Engineer: The target is a MOSC domain-containing protein: MKIQIKHIYISPGHNYYGRYGKGSLDHEIQEKEKIEVVAGKGVVGDRFFDYKEDYKGQITFFDWAVYEQVKEKVVKGELDPSAFRRNVMVSGVDLNELIGKRFEIDGVEFTGSGECSPCFWMDEACAEGTEEFLKGRGGLRARILTDGELFAGEYELRVLGDNE

The starting minibinder is: QEDEEEEQYLQWLFSRMEKAFSDFADQLEDMANSDDPAEKLQQIIQEHERFKKRMKGLGRRLKGKYLKKFLQYLALFDQSMQKRFNEARQ

Backbone model:
């Protein structure tokens, strides 16, 4: 299926602190042109890199359409896509369909581990009601099977099978 | 520069809450497939209470606006976890 990676972010840790009403996520969240991924460990420079063995959230994906809905229907104003603290903002795929699947983007392979739970700070970072709105659409947590790099751009996402 | 140190310490405490939140969420997901989900839920709730106690101890070092912000985040963490515990009971 054809997808677009809209934005790529890393969050190095020590990074959730708001200043004067701005989203706290802007302090240490870094938008990247590329991210390096390491099989079994995560995104290089990210706060969960090599966090623990078989960690379900080695990399996270978020649906661009859901970001647009939160911005339009909940925040009803300006919202930085980095506010969700996900690594990869993507359009063109139903991320929940990838749970339990092995899939490939640009030669890098993943398994979908599960849905991202909305973080407890979501309403503070976005607006009241955001955490509730994101139930069932909080994004995809995945494990990384192959080393590689991801760039923003257009790709063919290939579902390779069930993760058994 | 005292503010800078307080801010970095607060951010470190928040990072710990974020990681704990992720771990508790994983445990709640996994408990549905355990041999005794009700017992596992009680274990997760007890770990959560111990974690909150530890965080309160660590937060005592903070002052002024940083302490207030820490307590706000800890309250949000607790509220979100309590919602998940209630949902897991259903």

Analyst: Every structure and binding outcome here is computed, not measured.

Engineer: The first mutant carries Ser15Leu and Gln79Arg. Binder Ser15 grazes target His14, and Gln79 has no steady partner. I claim it beats the starting design. Agree or disagree?

Analyst: Agree, it is predicted to bind better and becomes the incumbent. Leu15 rests against target Gly13, while Arg79 makes no lasting contact. The larger, nonpolar leucine may fit that loop more snugly, though neither substitution is tested alone.

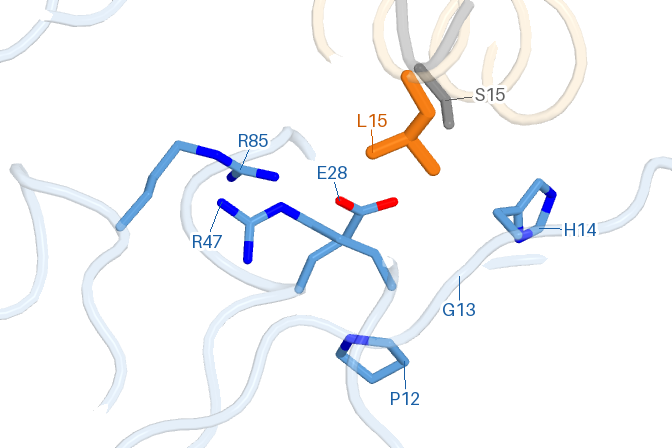
Ser15Leu near target Gly13 and His14, with the old side chain gray, the new one orange and target residues blue. Each close-up shows one of several predicted models, with close polar atoms joined by dashes; the text counts only contacts that most of the models share.

Engineer: Binder Tyr73 lies against target Leu25, and Phe77 against target Phe120. What happens to binding with Tyr73Trp and Phe77His?

Analyst: It is predicted to stay level, so the incumbent stands. Trp73 only brushes target Phe120 and Glu124, while His77 keeps the Phe120 contact. The extra bulk at 73 apparently finds little to grip.

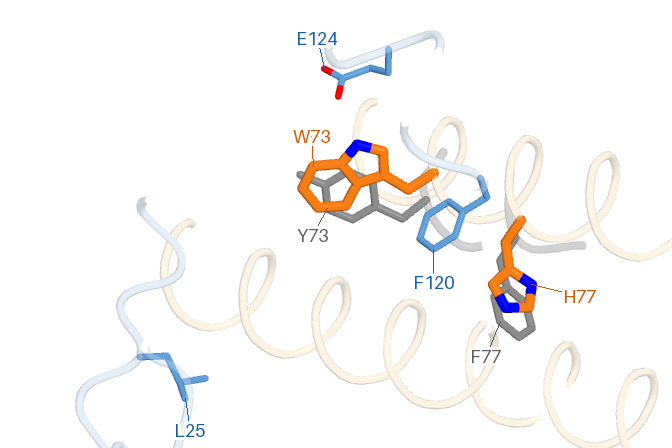
Tyr73Trp and Phe77His with target Leu25, Phe120 and Glu124.

Engineer: Binder Phe14 nestles among target Leu25, Arg85, Phe120 and Trp121. Binder Lys19 hydrogen-bonds to the target's Arg47 backbone and touches its Phe48 and Tyr51. Should Phe14Tyr and Lys19Phe go into affinity maturation?

Analyst: No; in the prediction they undermine binding. The pose shifts and Tyr14 has no steady contact. Phe19 touches the same three target residues as the lysine, but the hydrogen bond is gone. That loss or a poorly accommodated hydroxyl at 14 could be responsible.

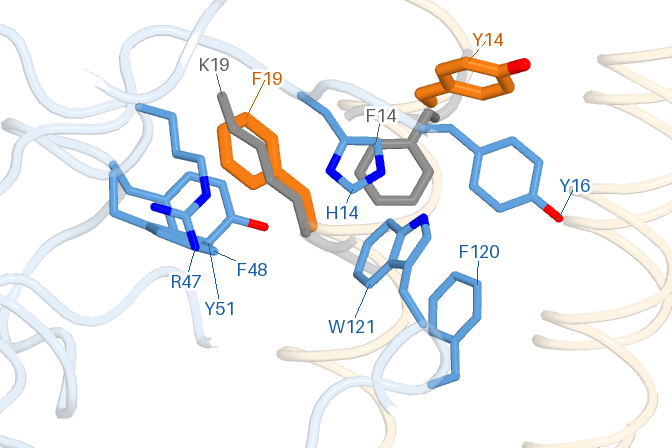
Phe14Tyr and Lys19Phe with target Arg47, Phe48, Tyr51, Phe120 and Trp121.

Engineer: Which direction does affinity move with Tyr73Met alone, replacing the binder ring that touches target Leu25?

Analyst: Upward in the model, making this the incumbent. Met73 settles against target Trp121, and binder Lys69 and Gln72 now reach that ring too. A flexible, nonpolar chain probably fits beside it more easily than tyrosine or tryptophan does.

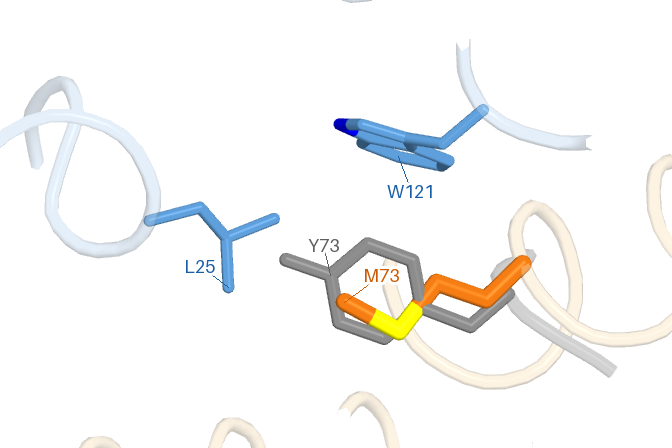
Tyr73Met with target Leu25 and Trp121.

Engineer: Binder Gln11 contacts target Leu25 and Glu28, and Tyr66 has no steady partner. Binder Gln72 touches target Trp121 and hydrogen-bonds to its Glu124. I claim that Gln11Trp, Tyr66Leu and Gln72Asn together beat the incumbent. Do you agree?

Analyst: I disagree; predicted binding is about equal. Trp11 skims several target residues, Leu66 stays uninvolved, and the shorter Asn72 hardly reaches its partners. The hydrogen bond from 72 may therefore be dispensable.

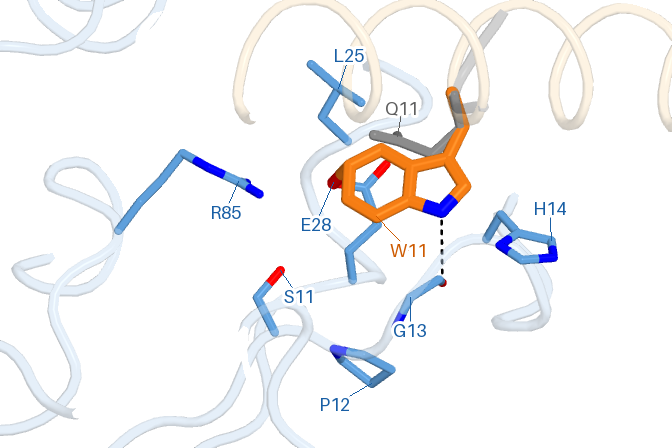
Gln11Trp with target Ser11, Pro12, Leu25, Glu28 and Arg85.

Engineer: Binder Phe77 and Ser80 both touch target Phe120, and the serine hydrogen-bonds to target Glu131. How does binding respond to Phe77Gln and Ser80Thr?

Analyst: It is expected to deteriorate. Both new residues still meet target Phe120, but the bond to Glu131 disappears. Threonine's methyl may misalign its hydroxyl, or glutamine may cover the target's ring poorly.

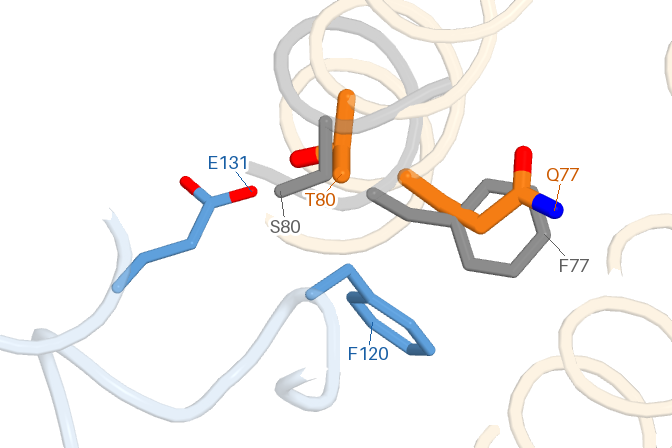
Phe77Gln and Ser80Thr with target Phe120 and Glu131.

Engineer: Binder Glu18 forms salt bridges with target Arg47 and Arg85 and touches its Phe48. Binder Phe14 still sits by target Phe120 and Trp121. Do Phe14Leu and Glu18Phe belong in the maturation round?

Analyst: No; they seem to undermine modelled binding severely. Leu14 only grazes target His14 and Leu25, while Phe18 lies against target His14, Cys119, Phe120 and Trp121. That packing apparently cannot make up for the lost salt bridges and the missing ring at 14.

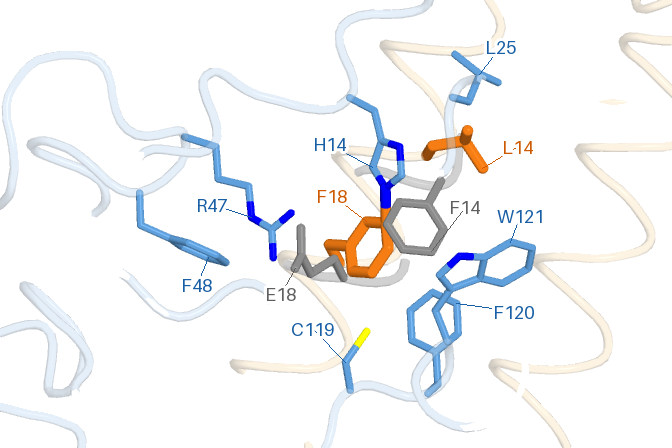
Phe14Leu and Glu18Phe with target His14, Leu25, Arg47, Phe120 and Trp121.

Engineer: Where does affinity go with Glu18Leu and Lys69Pro? Binder Glu18 pairs with those two target arginines, and Lys69 leans on target Trp121.

Analyst: Sharply downward in the prediction. No reliable binding arrangement emerges, so I cannot describe new contacts. Leucine cannot balance the arginines' charge, and proline may distort the binder's third helix; either could contribute.

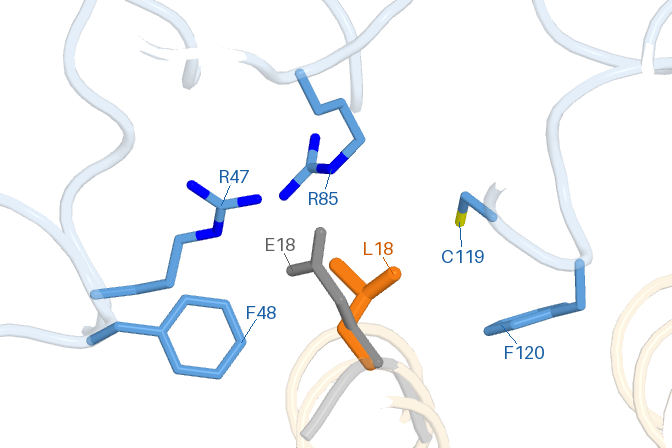
Glu18Leu, overlaid on the incumbent's pose, with target Arg47, Phe48 and Arg85.

Engineer: Binder Glu7 touches target Ser24. My claim is that Glu7Gln makes a better binder. Agree or disagree?

Analyst: Disagree; it is computed to be about equal. Gln7 has no stable partner, which suggests that neither the charge nor the contact matters much here.

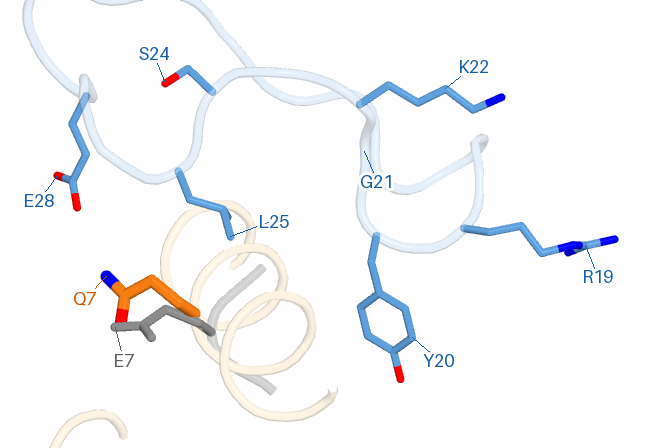
Glu7Gln with target Lys22, Ser24 and Leu25.

Engineer: Binder Phe21 rests on target Cys119 and Phe120. Binder Ser22 touches target Phe48 and hydrogen-bonds to its Tyr55 and Arg141. What happens with Phe21Gln and Ser22Ala?

Analyst: Predicted binding improves, and this mutant becomes the incumbent. Gln21 retains both contacts and adds hydrogen bonds to the backbone of target Pro118 and Phe120. Ala22 keeps only the Phe48 contact. Satisfying the loop's backbone plausibly outweighs the serine's lost bonds, though alanine's preference for helices could also help.

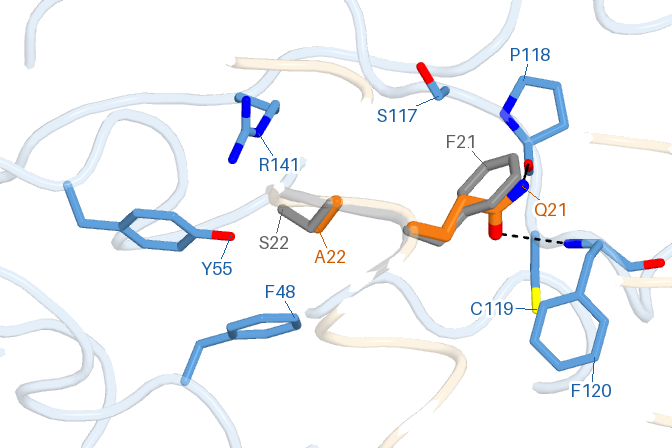
Phe21Gln and Ser22Ala with target Phe48, Tyr55, Pro118, Cys119, Phe120 and Arg141.

Engineer: Binder Phe14 now touches target His27, Arg85, Cys119, Phe120 and Trp121, and Glu18 still bridges target Arg47 and Arg85. Should Phe14Leu with Glu18Lys go forward?

Analyst: No; predicted binding falls steeply. The binder shifts, Leu14 loses steady contact, and Lys18 lies against target Trp121. The arginines probably repel the lysine. Each mutant lacking Glu18 fares far worse, although each also carries a second substitution.

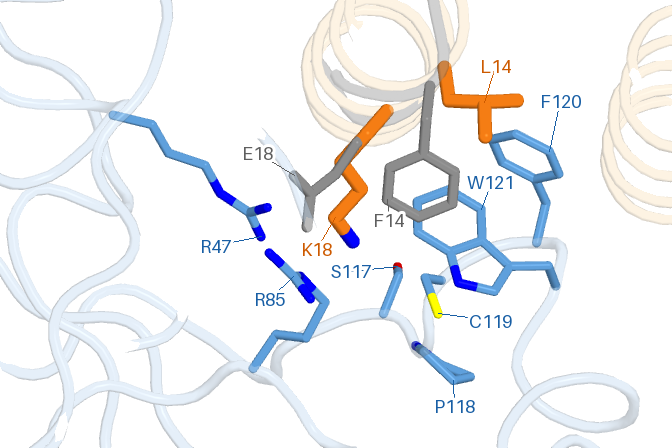
Phe14Leu and Glu18Lys with target Arg47, Arg85, Phe120 and Trp121.

Engineer: Binder Gln8 brushes target Gly18 and Arg19, and Gln11 touches target His27. Which way does affinity move with Gln8Arg and Gln11Met?

Analyst: Nowhere; it stays put in the model. Arg8 skims target Tyr16 and Arg19, while Met11 meets target His14 and Glu28. This edge of the interface seems to trade partners at little cost.

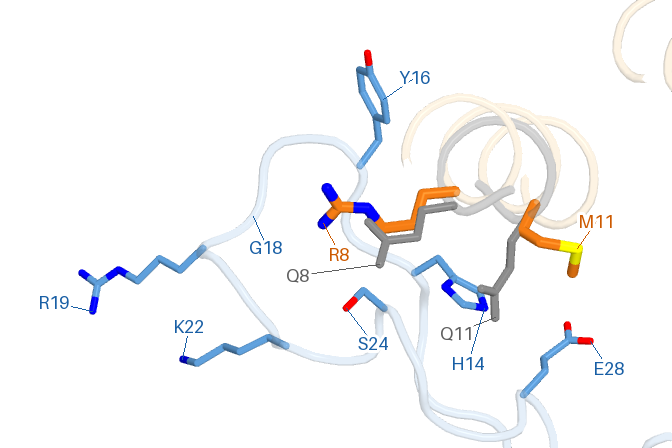
Gln8Arg and Gln11Met with target His14, Tyr16, Arg19 and Glu28.

Engineer: Take Gln11Met with Phe77Met, replacing the binder residues against target His27 and Phe120, respectively. I claim this beats the incumbent. Agreed?

Analyst: No, the prediction is about equal. Met11 has no steady partner, and Met77 maintains the contact with target Phe120. Position 77 apparently does not require an aromatic ring.

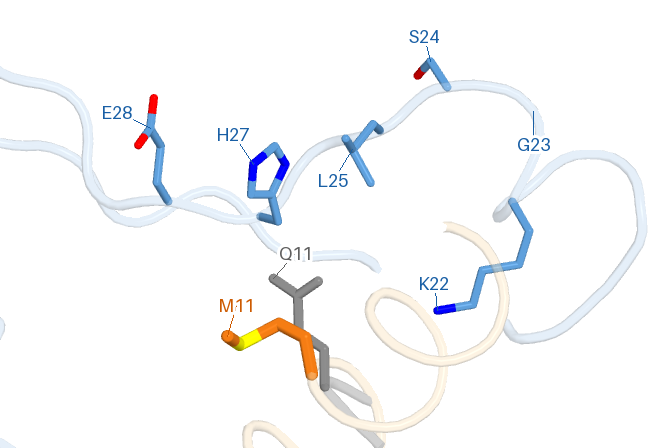
Gln11Met with target Leu25, His27 and Glu28.

Engineer: Binder Met17 also touches target Phe120. What does Met17Leu do to binding?

Analyst: Computed binding deteriorates. Leu17 still meets that ring, but binder Phe14 loses contact with target Arg85, Cys119 and Phe120. The branched leucine may disturb its neighbour's seating in a way that methionine avoids.

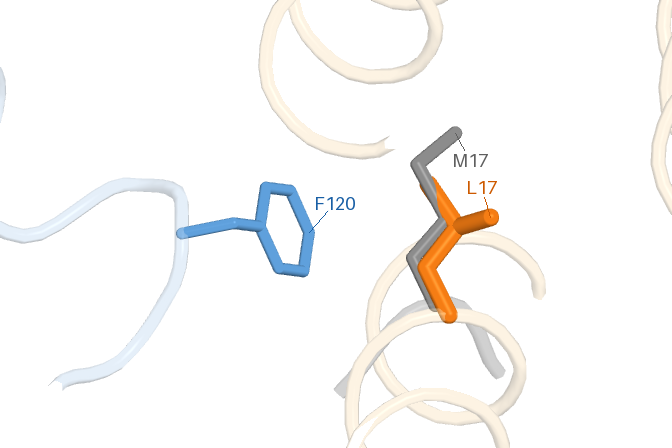
Met17Leu with target Phe120.

Engineer: Binder Leu71 and Lys83 have no steady partners, while Gln72 touches target Trp121 and hydrogen-bonds to its Glu124. Should Leu71Arg, Gln72Leu and Lys83Arg enter maturation?

Analyst: Yes; they are predicted to boost binding, giving a new incumbent. Arg71 stays uninvolved, Leu72 lies against target Trp121 and Glu124, and Arg83 forms a salt bridge with target Glu131. Binder Arg79 also gains one with target Glu128. Nonpolar packing and charge pairing may both help, but no single substitution can take the credit.

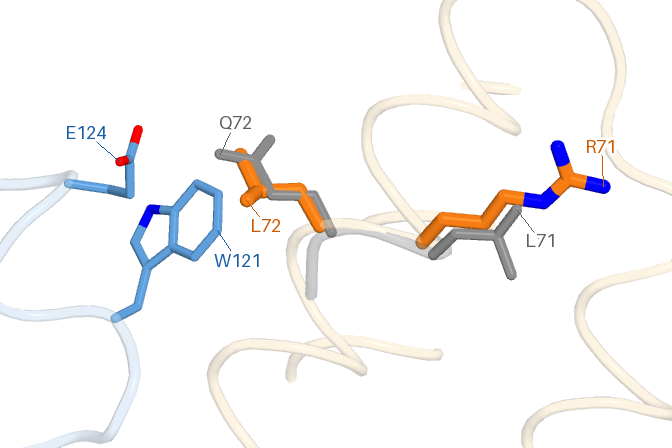
Gln72Leu and Leu71Arg with target Trp121 and Glu124.

Engineer: Binder Lys19 hydrogen-bonds to the backbone of target Arg47, and Gln21 to that of target Pro118 and Phe120. Which direction does affinity take with Lys19Asn and Gln21Leu?

Analyst: Downward, by the prediction. Asn19 only grazes target Phe48 and Tyr51, and Leu21 simply rests on target Phe120. The backbone bonds vanish, probably because asparagine is too short and leucine has no polar group.

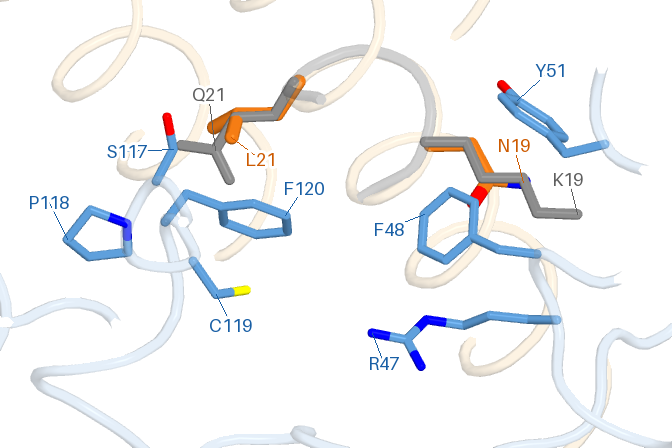
Lys19Asn and Gln21Leu with target Arg47, Phe48, Tyr51, Pro118 and Phe120.

Engineer: Binder Phe14 contacts target Arg85, Phe120 and Trp121. Binder Arg79 pairs with target Asp123 and Glu128, and Glu87 with target Lys135. I claim that Phe14Trp, Arg79His and Glu87Thr make a better binder. Agree or disagree?

Analyst: Disagree; it is predicted to bind worse. Trp14 keeps the old contacts and adds target Cys119, but His79 and Thr87 have no lasting partners. The lost salt bridges are a plausible cause, though the larger ring may contribute.

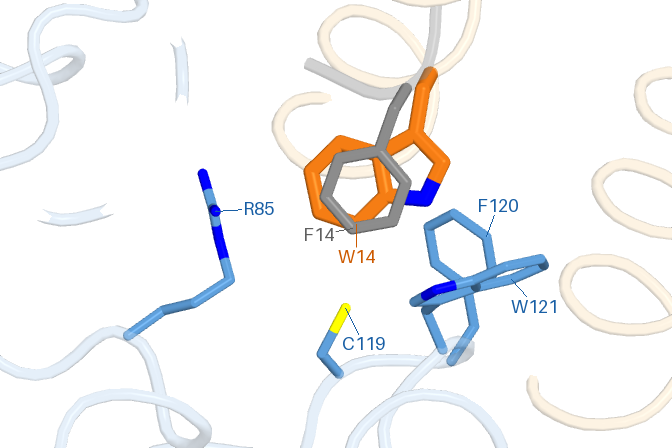
Phe14Trp with target Arg85, Cys119, Phe120 and Trp121.

Engineer: Which design is best overall?

Analyst: The incumbent carrying Ser15Leu, Phe21Gln, Ser22Ala, Leu71Arg, Gln72Leu, Tyr73Met, Gln79Arg and Lys83Arg. It is predicted to bind far better than the start, with a confidently modelled interface.

Its sequence is: QEDEEEEQYLQWLFLRMEKAQADFADQLEDMANSDDPAEKLQQIIQEHERFKKRMKGLGRRLKGKYLKKFRLMLALFDRSMQRRFNEARQ

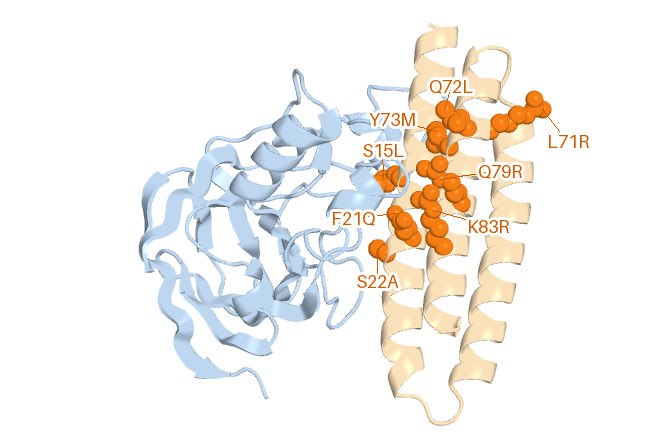
The whole final complex, with the target pale blue, the binder pale orange and side chains that differ from the start as orange spheres.

Engineer: What does this target want from a binder?

Analyst: The predictions favor nonpolar cover for target Phe120 and Trp121, supplied by binder Phe14, Met17, Leu72, Met73 and Phe77. The evidence is cleanest for methionine at 17 and 73, since those positions are tested alone.

Around that core, they favor binder Glu18 facing target Arg47 and Arg85, and long polar side chains, Lys19 and Gln21, that reach the target's backbone. They also favor complementary charges: binder Arg79, Arg83 and Arg84 toward the acidic patch of target Asp123, Glu128 and Glu131, and binder Glu87 toward target Lys135.

Binder positions 7, 8 and 11 look tolerant. The predictions argue against leucine at 17, replacing Phe14, and giving up the hydrogen bonds from 19, 21 and 80, though all but the first rest on combined substitutions. Above all, they disfavor mutants that put a nonpolar or positive side chain in place of binder Glu18.